# Reading a designed interface on a COQ10 START domain

The target is the coenzyme Q-binding protein COQ10 START domain-containing protein, and the binder is a 90-residue miniprotein.

Target sequence: MRHMVLHALADGLAPADVYARISDFRRYPEYSDTFREVRVEPPLPDGTTVSDWTVEFRGGLMRWRERDTYSPETYSIAFEQVSGDFQTFEGSWRCEARDGGTLVVYTAAFDLGIPSMAEILDPVAESTVRTNIARVLRGLAGAEVIDERAAAAGG

Starting binder: EREEVFELIKENFTPEQMKLLLELFVGDNSSEEKLKNYKKIRSKLSPIQLKYFDRLIGMYYDESKDDGDDDYSDISNSLFWFIFDYMKKQ

The two are predicted to dock like this:
């Protein structure tokens, strides 16, 4: 299982505004061409939502279906793959107030399902996910990736 | 032709040898690390496996001469997906 965390700062935007932008998964292809297609189904009776993702990944397409749980009261979204090209893929989006703007915290844990190759493939896959998320956050909210020390120091 | 070489690799390389190919072509490594990995894999291949390896190297070299602007090598990306799809079946 590979774990990653990405921090980004959306200066001048309130957390509710950034959360609303991040939550609108259907618009991701408008802000980054690596998100080839995103479809969001109507909410299920339990309040969760299913979305389908087709994302450019190392010159090919990574496809998955995930269940999304929205917690607007904490400006967060939990996601987990229910089927797709990953063996497992889960994580969260969270928005926090930060000195006149918003800190976005993206976490992901994934397993490609090839343990014998994980040492080589996991860093490559993480780099790709990190790049795709950074690009879409820049488009959605003008957010810029900051390092973990910068994220921890603020607040 | 690329598919032909990948099939020969599938038929003739062990998963451990395929891991070394991934490390060389797909891994995010410096030029110094690539040279080290190149030497390591050559030391672990039989003469017939070296023939297929050298064909792959030749295709990679030809791609580099023709394309100086791409962020990712076509060979690197193709090898990633070929091995990913193949090993998921194991």
């Amino acid at each position: 299982m590979r774990h990653m965390v990405l921090h980004a700062l959306a200066d001048g935007l309130a957390p509710a505004d950034v959360y609303a932008r991040i939550s609108d998964f259907r618009r991701y292809p408008e802000y980054s061409d690596t998100f080839r297609e995103v479809r969001v189904e109507p909410p299920l009776p339990d309040g969760t939502t299913v979305s389908d993702w087709t994302v450019e990944f190392r010159g090919g397409l990574m496809r998955w279906r995930e269940r999304d749980t929205y917690s607007p009261e904490t400006y967060s979204i939990a996601f987990e793959q229910v089927s797709g090209d990953f063996q497992t893929f889960e994580g969260s989006w969270r928005c926090e107030a930060r000195d006149g703007g918003t800190l976005v915290v993206y976490t992901a844990a994934f397993d490609l399902g090839i343990p014998s190759m994980a040492e080589i493939l996991d860093p490559v896959a993480e780099s790709t996910v990190r790049t795709n998320i950074a690009r879409v956050l820049r488009g959605l909210a003008g957010a810029e990736v900051i390092d973990e020390r910068a994220a921890a120091a603020g607040g | 032709e690329r598919e032909e070489v990948f099939e020969l690799i599938k038929e003739n390389f062990t998963p451990e040898q395929m891991k070394l190919l991934l490390e060389l072509f797909v891994g995010d490594n410096s030029s110094e690390e690539k040279l080290k990995n190149y030497k390591k894999i050559r030391s672990k291949l039989s003469p017939i496996q070296l023939k297929y390896f050298d064909r792959l190297i030749g295709m990679y070299y030809d791609e580099s001469k023709d394309d100086g602007d791409d962020d990712y090598s076509d060979i690197s990306n193709s090898l990633f997906w070929f091995i990913f799809d193949y090993m998921k079946k194991q």

Every structure, contact and ranking below is computed, not measured: the comparisons rest on a model's own judgement of the interface, and whether any of these designs really binds is unknown.

## Helix 5 over Arg58, Leu121 and Met117

The first candidate carries two substitutions on binder helix 5: glycine in place of Ser76 and alanine in place of Phe80. In the starting design, Ser76 hydrogen-bonds to the target's Arg58, while Phe80 lies against the target's Phe57, Arg58 and Leu121. The candidate ranks worse than the starting design, which remains the working design. Neither new residue keeps a steady contact, and the binder's Leu22 and Val26 also lose some of theirs. The likely reason is lost side-chain surface, though the pair cannot be separated.

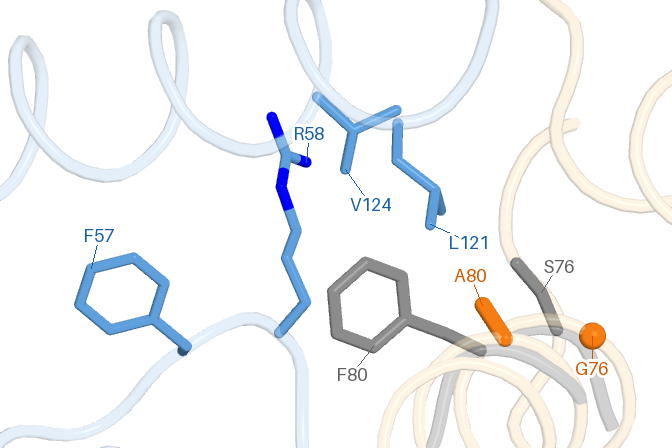
Alanine in place of Phe80 and glycine in place of Ser76, with the old side chains in gray, the new ones in orange and the target's Phe57, Arg58, Leu121 and Val124 in blue. Dashes in these pictures mark polar contacts in a single prediction; only those that persist from model to model count as bonds in the text.

Next comes a single substitution further along helix 5, isoleucine in place of Met87, a residue that rests on the target's Ile114 and Met117. Predicted affinity is lower, and the working design stands. Ile87 meets the same two target residues, so the contacts do not explain the drop; the branched shape of isoleucine, compared with methionine's slim, flexible chain, may fit less well.

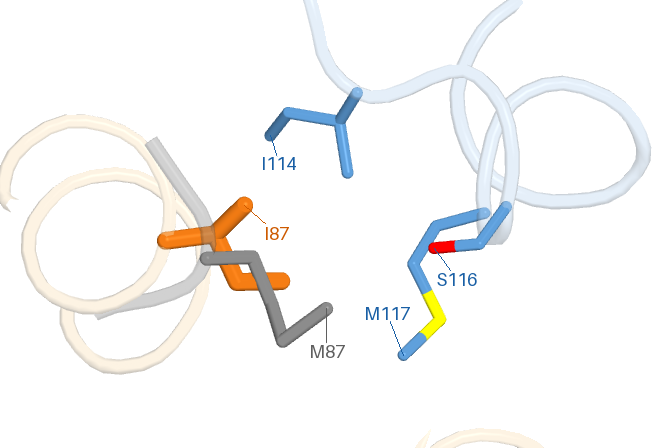
Isoleucine in place of Met87, near the target's Ile114, Ser116 and Met117.

Position 80 returns alone, with tyrosine in place of Phe80 and its contacts to the target's Phe57, Arg58 and Leu121. This candidate ranks level with the working design, which is kept. Tyr80 gains a hydrogen bond to the backbone of the target's Leu121 and touches Val124, but gives up Phe57 and Arg58. The new polar contact probably offsets the lost packing.

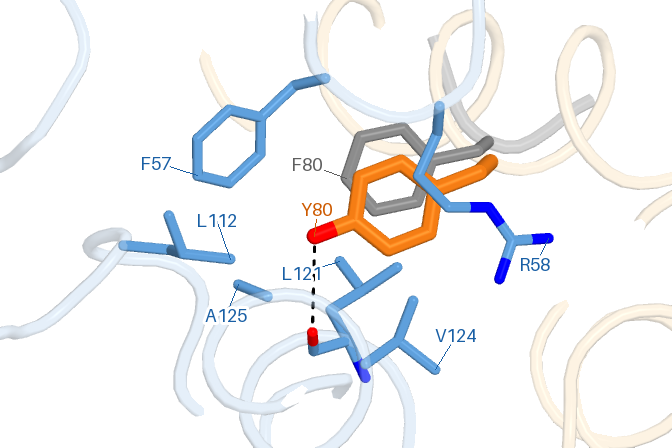
Tyrosine in place of Phe80, near the target's Phe57, Arg58, Leu112, Leu121, Val124 and Ala125.

## Helix 2 beside Glu119 and Ile120

Two substitutions now fall on binder helix 2: histidine in place of Lys19 and asparagine in place of Glu23. Lys19 forms a salt bridge with the target's Glu119 and covers Met117 and Ile120; Glu23 also leans on Ile120. The pair underperforms in silico, and the working design is unchanged. His19 keeps both hydrophobic neighbors and hydrogen-bonds to the backbone of Ser116, while Asn23 stays against Ile120. The salt bridge is gone, plausibly because histidine is mostly uncharged at neutral pH.

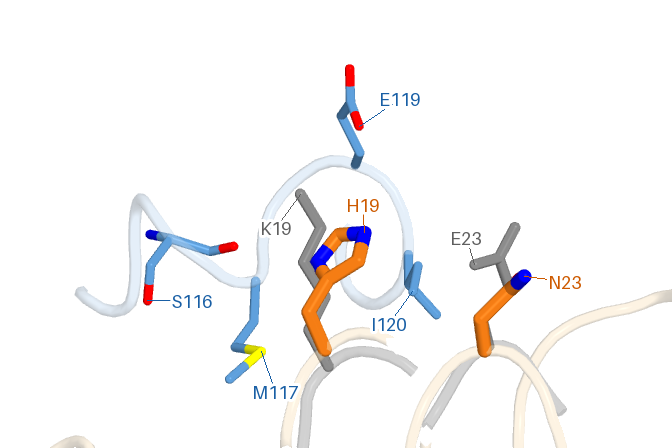
Histidine in place of Lys19 and asparagine in place of Glu23, near the target's Ser116, Met117, Glu119 and Ile120.

The following candidate puts tyrosine in place of Glu23, tyrosine in place of Phe84 and glutamate in place of Lys88. Glu23 touches the target's Ile120, Phe84 sits against Leu112 and Ile114, and Lys88 contacts Ile114 and hydrogen-bonds to the backbone of Asp85 and Leu112. It is predicted to bind far more weakly than the working design, which is retained. The model cannot place the new side chains reliably, so no new contacts can be read. Glutamate near the target's Asp85 would bring like charges together, a possible contributor among three.

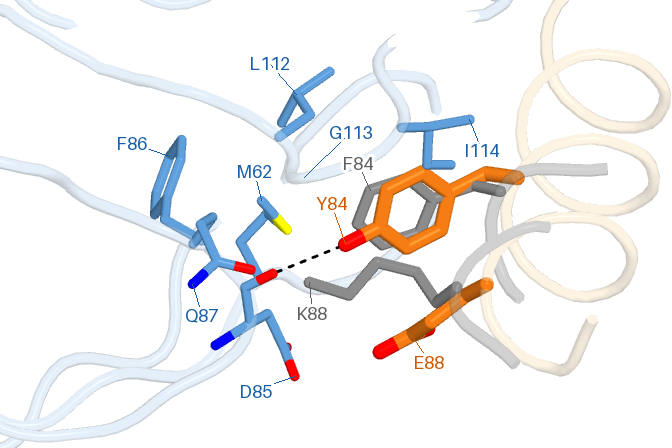
Tyrosine in place of Phe84 and glutamate in place of Lys88, near the target's Met62, Asp85, Phe86, Gln87, Leu112, Gly113 and Ile114.

## Position 81 and the strand from Phe57 to Met62

Here valine takes the place of Pro15 on helix 2, and phenylalanine takes the place of Trp81 on helix 5. Pro15 only grazes the target's Met117. Trp81 hydrogen-bonds to the backbone of Phe57 and Arg58 and covers both, along with Gly60, Leu61 and Met62. The candidate outperforms the working design in silico and replaces it, so Val15 and Phe81 carry forward. Phe81 loses the hydrogen bonds but still covers Gly59, Gly60, Leu61 and Met62, while Asn77 gains a backbone-to-backbone hydrogen bond with Gly59. Several helix 2 contacts disappear, so the tally does not explain the gain, nor does it show which substitution matters.

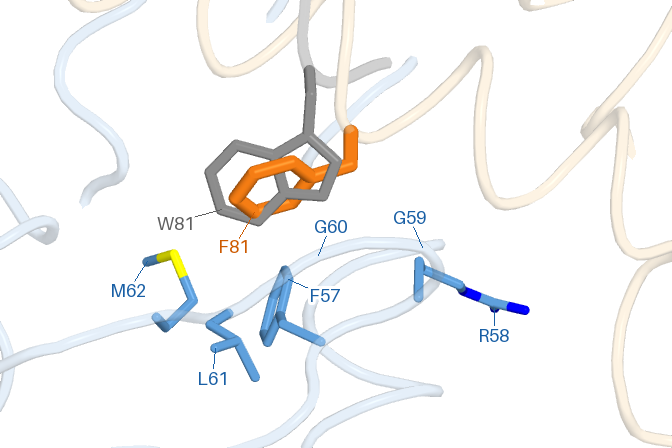
Phenylalanine in place of Trp81, near the target's Phe57, Arg58, Gly59, Gly60, Leu61 and Met62.

Against this new working design, another candidate brings isoleucine in place of Met18, methionine in place of Leu22 and glutamate in place of Asp71. Met18 has a light contact with the target's Met117, Leu22 rests on Ile120, and Asp71, in a loop, brushes Arg135. Predicted affinity is much lower, and the working design stays. The placement of the new residues is uncertain. These are modest chemical changes, and nothing in the contacts accounts for so large a fall.

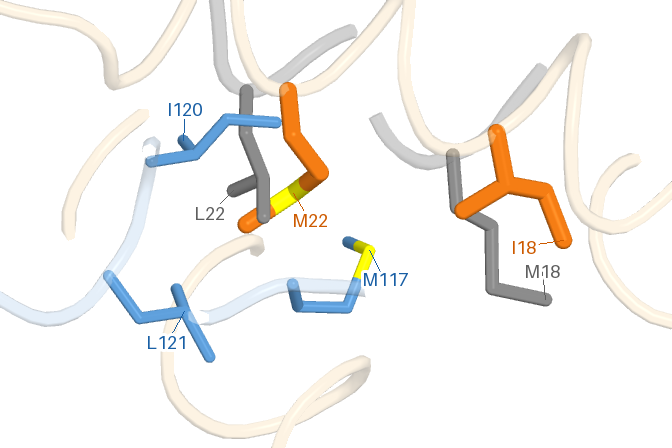
Methionine in place of Leu22 and isoleucine in place of Met18, near the target's Met117, Ile120 and Leu121.

Helix 5 then receives aspartate in place of Asn77, histidine in place of Phe81 and tyrosine in place of Lys88. Asn77 hydrogen-bonds to the target's Arg58, Phe81 covers the Gly59 to Met62 stretch, and Lys88 lies along Ile114. This candidate ranks far worse, leaving the working design in place. Again the model gives no dependable arrangement. Histidine is more polar than phenylalanine and probably suits Leu61 and Met62 less, but the three effects are entangled.

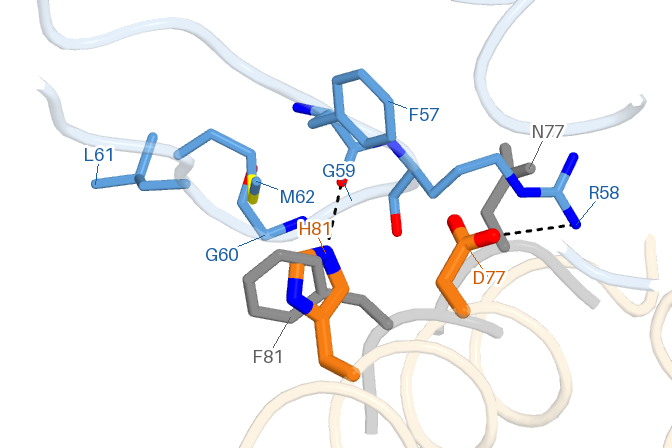
Histidine in place of Phe81 and aspartate in place of Asn77, near the target's Phe57, Arg58, Gly59, Gly60, Leu61 and Met62.

## Lys19, Phe84 and the surface they share

The next set is threonine in place of Lys19, phenylalanine in place of Glu23 and isoleucine in place of Phe84. In the working design, Lys19 hydrogen-bonds to the backbone of the target's Ser116 and covers Met117, Glu23 skims Ile120, and Phe84 fills in against Met62, Leu112 and Ile114. The candidate is predicted to bind much more weakly and is set aside. Its side chains cannot be located with confidence. Threonine is shorter than lysine and uncharged, so it probably cannot do the same job, though that is only one of three changes.

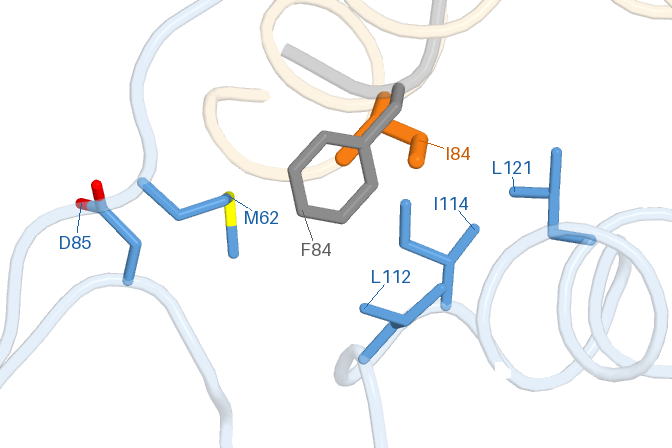
Isoleucine in place of Phe84, near the target's Met62, Asp85, Leu112, Ile114 and Leu121.

Another candidate combines alanine in place of Val15, tryptophan in place of Lys19 and isoleucine in place of Ser78. Val15 lightly touches the target's Ser116 and Met117, Lys19 has the contacts just described, and Ser78 sits at the edge of Gly59. It underperforms by a wide margin in silico, and the working design holds. No trustworthy contacts emerge. Tryptophan removes a positive charge close to the target's Glu119, which may contribute.

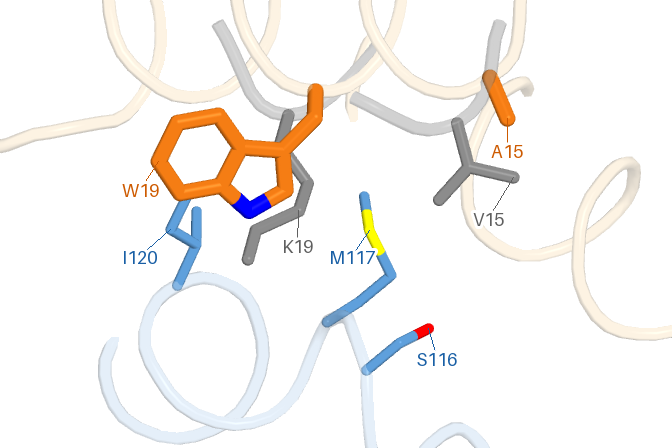
Tryptophan in place of Lys19 and alanine in place of Val15, near the target's Ser116, Met117 and Ile120.

## Position 80 between Phe57 and Val124

A lone substitution follows: leucine in place of Phe80, which now contacts the target's Phe57, Arg58, Leu121 and Val124. Predicted affinity is higher, and Leu80 joins the working design. It touches the same four residues, while the binder's Phe81 and Phe84 both reach Phe57. The smaller side chain may make room for these neighbors. Because nothing else changed, the predicted gain belongs to this substitution.

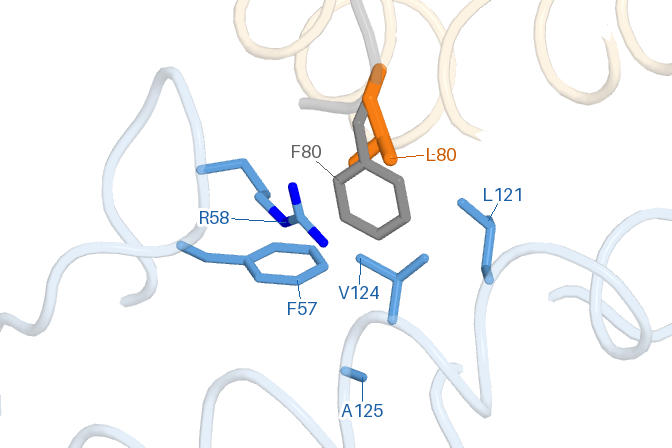
Leucine in place of Phe80, near the target's Phe57, Arg58, Leu121, Val124 and Ala125.

The next candidate has leucine in place of Val26, tyrosine in place of Asp70 and phenylalanine in place of Leu80. Val26 makes slight contact with the target's Ile120, Asp70 has no steady contact, and Leu80 touches the four residues just named. It ranks far worse, so Leu80 stays. The new side chains have no reliable placement, and the contacts offer no explanation.

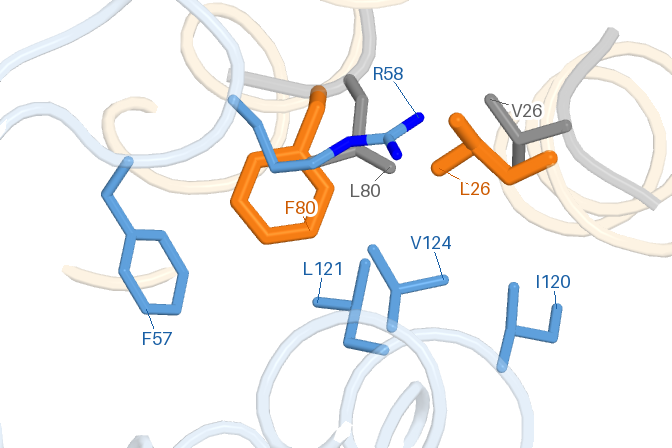
Phenylalanine in place of Leu80 and leucine in place of Val26, near the target's Phe57, Arg58, Ile120, Leu121 and Val124.

A related candidate repeats leucine in place of Val26 and phenylalanine in place of Leu80, now with methionine in place of the binder's Asp85, which has no steady target contact. It is predicted to bind more weakly than the working design, which is unchanged. Phe80 regains all four of its contacts, but Phe81 and Phe84 let go of the target's Phe57. That fits the idea that the larger ring crowds its neighbors, although three changes are mixed.

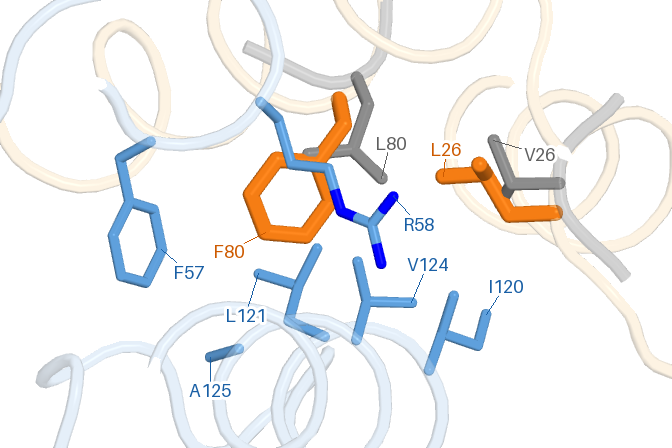
Phenylalanine in place of Leu80 and leucine in place of Val26, near the target's Phe57, Arg58, Ile120, Leu121, Val124 and Ala125.

Helix 5 next takes alanine in place of Asn77, phenylalanine in place of Leu80 and leucine in place of Met87. Asn77 hydrogen-bonds to the target's Arg58, Leu80 spans Phe57 to Val124, and Met87 covers Ile114 and Met117. Predicted affinity falls sharply, and the working design remains. The binder shifts on the target: Ala77 touches only Gly59, Phe80 only Phe57 and Arg58, and Leu87 only Ile114. Alanine has no polar group to offer Arg58, a likely part of the loss.

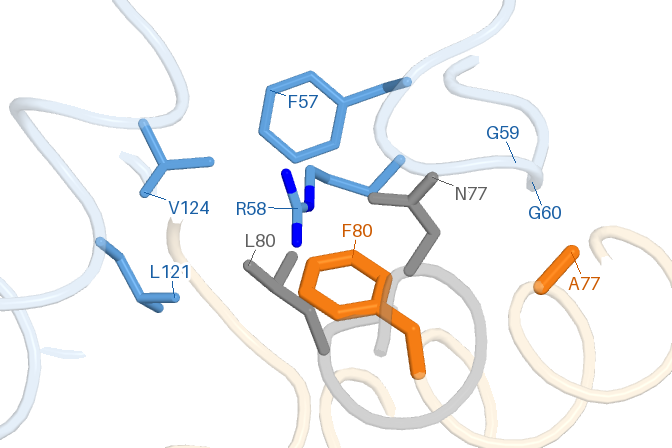
Phenylalanine in place of Leu80 and alanine in place of Asn77, near the target's Phe57, Arg58, Gly59, Gly60, Leu121 and Val124.

## Ile120 and the strand together

This candidate places lysine in place of Glu23, leucine in place of Tyr60 and tryptophan in place of Phe81. Glu23 only skims the target's Ile120, Tyr60 on helix 4 has no steady contact, and Phe81 covers Phe57, Gly59, Gly60 and Leu61. The candidate ranks better than the working design and takes over from it. Lys23 rests more firmly on Ile120, and Leu60 still touches nothing. Trp81 restores the hydrogen bonds to the backbone of Phe57 and Arg58, and Leu80 keeps only Arg58. Tryptophan pairs a polar group with a broad aromatic face, which probably helps, but the gain cannot be assigned to it alone.

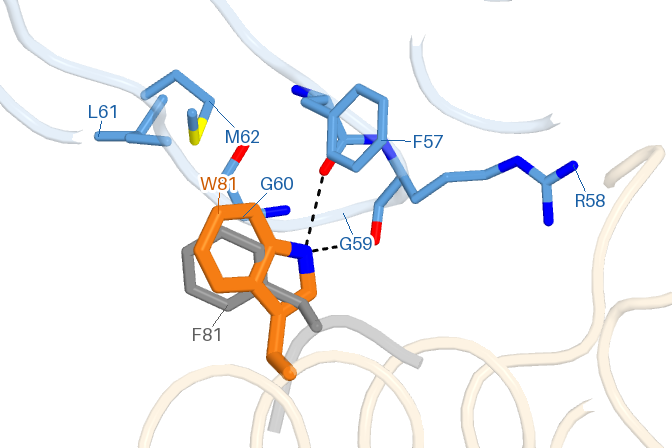
Tryptophan in place of Phe81, near the target's Phe57, Arg58, Gly59, Gly60, Leu61 and Met62.

## The complete interface

That last candidate is the best design overall, and its predicted affinity is far higher than that of the starting design. It differs from the start by Val15, Lys23, Leu60 and Leu80; position 81 is tryptophan again.

Final binder: EREEVFELIKENFTVEQMKLLLKLFVGDNSSEEKLKNYKKIRSKLSPIQLKYFDRLIGMLYDESKDDGDDDYSDISNSLLWFIFDYMKKQ

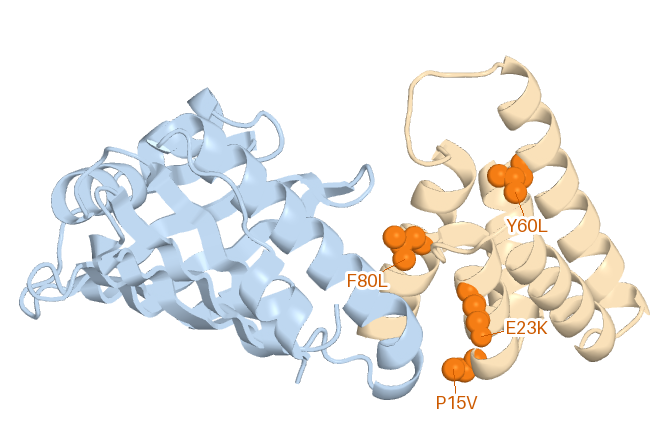
The whole final complex, with the target in pale blue, the binder in pale orange and the side chains that differ from the start as orange spheres.

## What this target wants from a binder

The predictions favor a helix 5 that presents a large aromatic residue at position 81 to the target's Phe57 to Met62 strand. Tryptophan and phenylalanine each appear in improved candidates, always alongside other changes, so the choice between them is unsettled; histidine appears only in a much weaker one. At position 80, leucine is favored over phenylalanine, and tyrosine matches phenylalanine. Alanine there is best avoided, though it was tried only with a second change.

Methionine suits position 87, facing Ile114 and Met117: isoleucine alone is predicted to weaken binding, and leucine appears only in a weaker combination. Phenylalanine at 84, against Met62, Leu112 and Ile114, and asparagine at 77, beside Arg58, are worth keeping, since every candidate that replaces them ranks far worse, again in mixed sets.

Positive charge belongs near the target's acidic residues. In the final model, the binder's Lys19 pairs with Glu119 and Lys88 with Asp85, and no candidate that replaces either one improves. At position 23, lysine against Ile120 appears in the best design, whereas asparagine, tyrosine and phenylalanine appear only in weaker ones. The cautious course is to keep these lysines, avoid acidic residues facing Asp85, and test the bundled substitutions one at a time.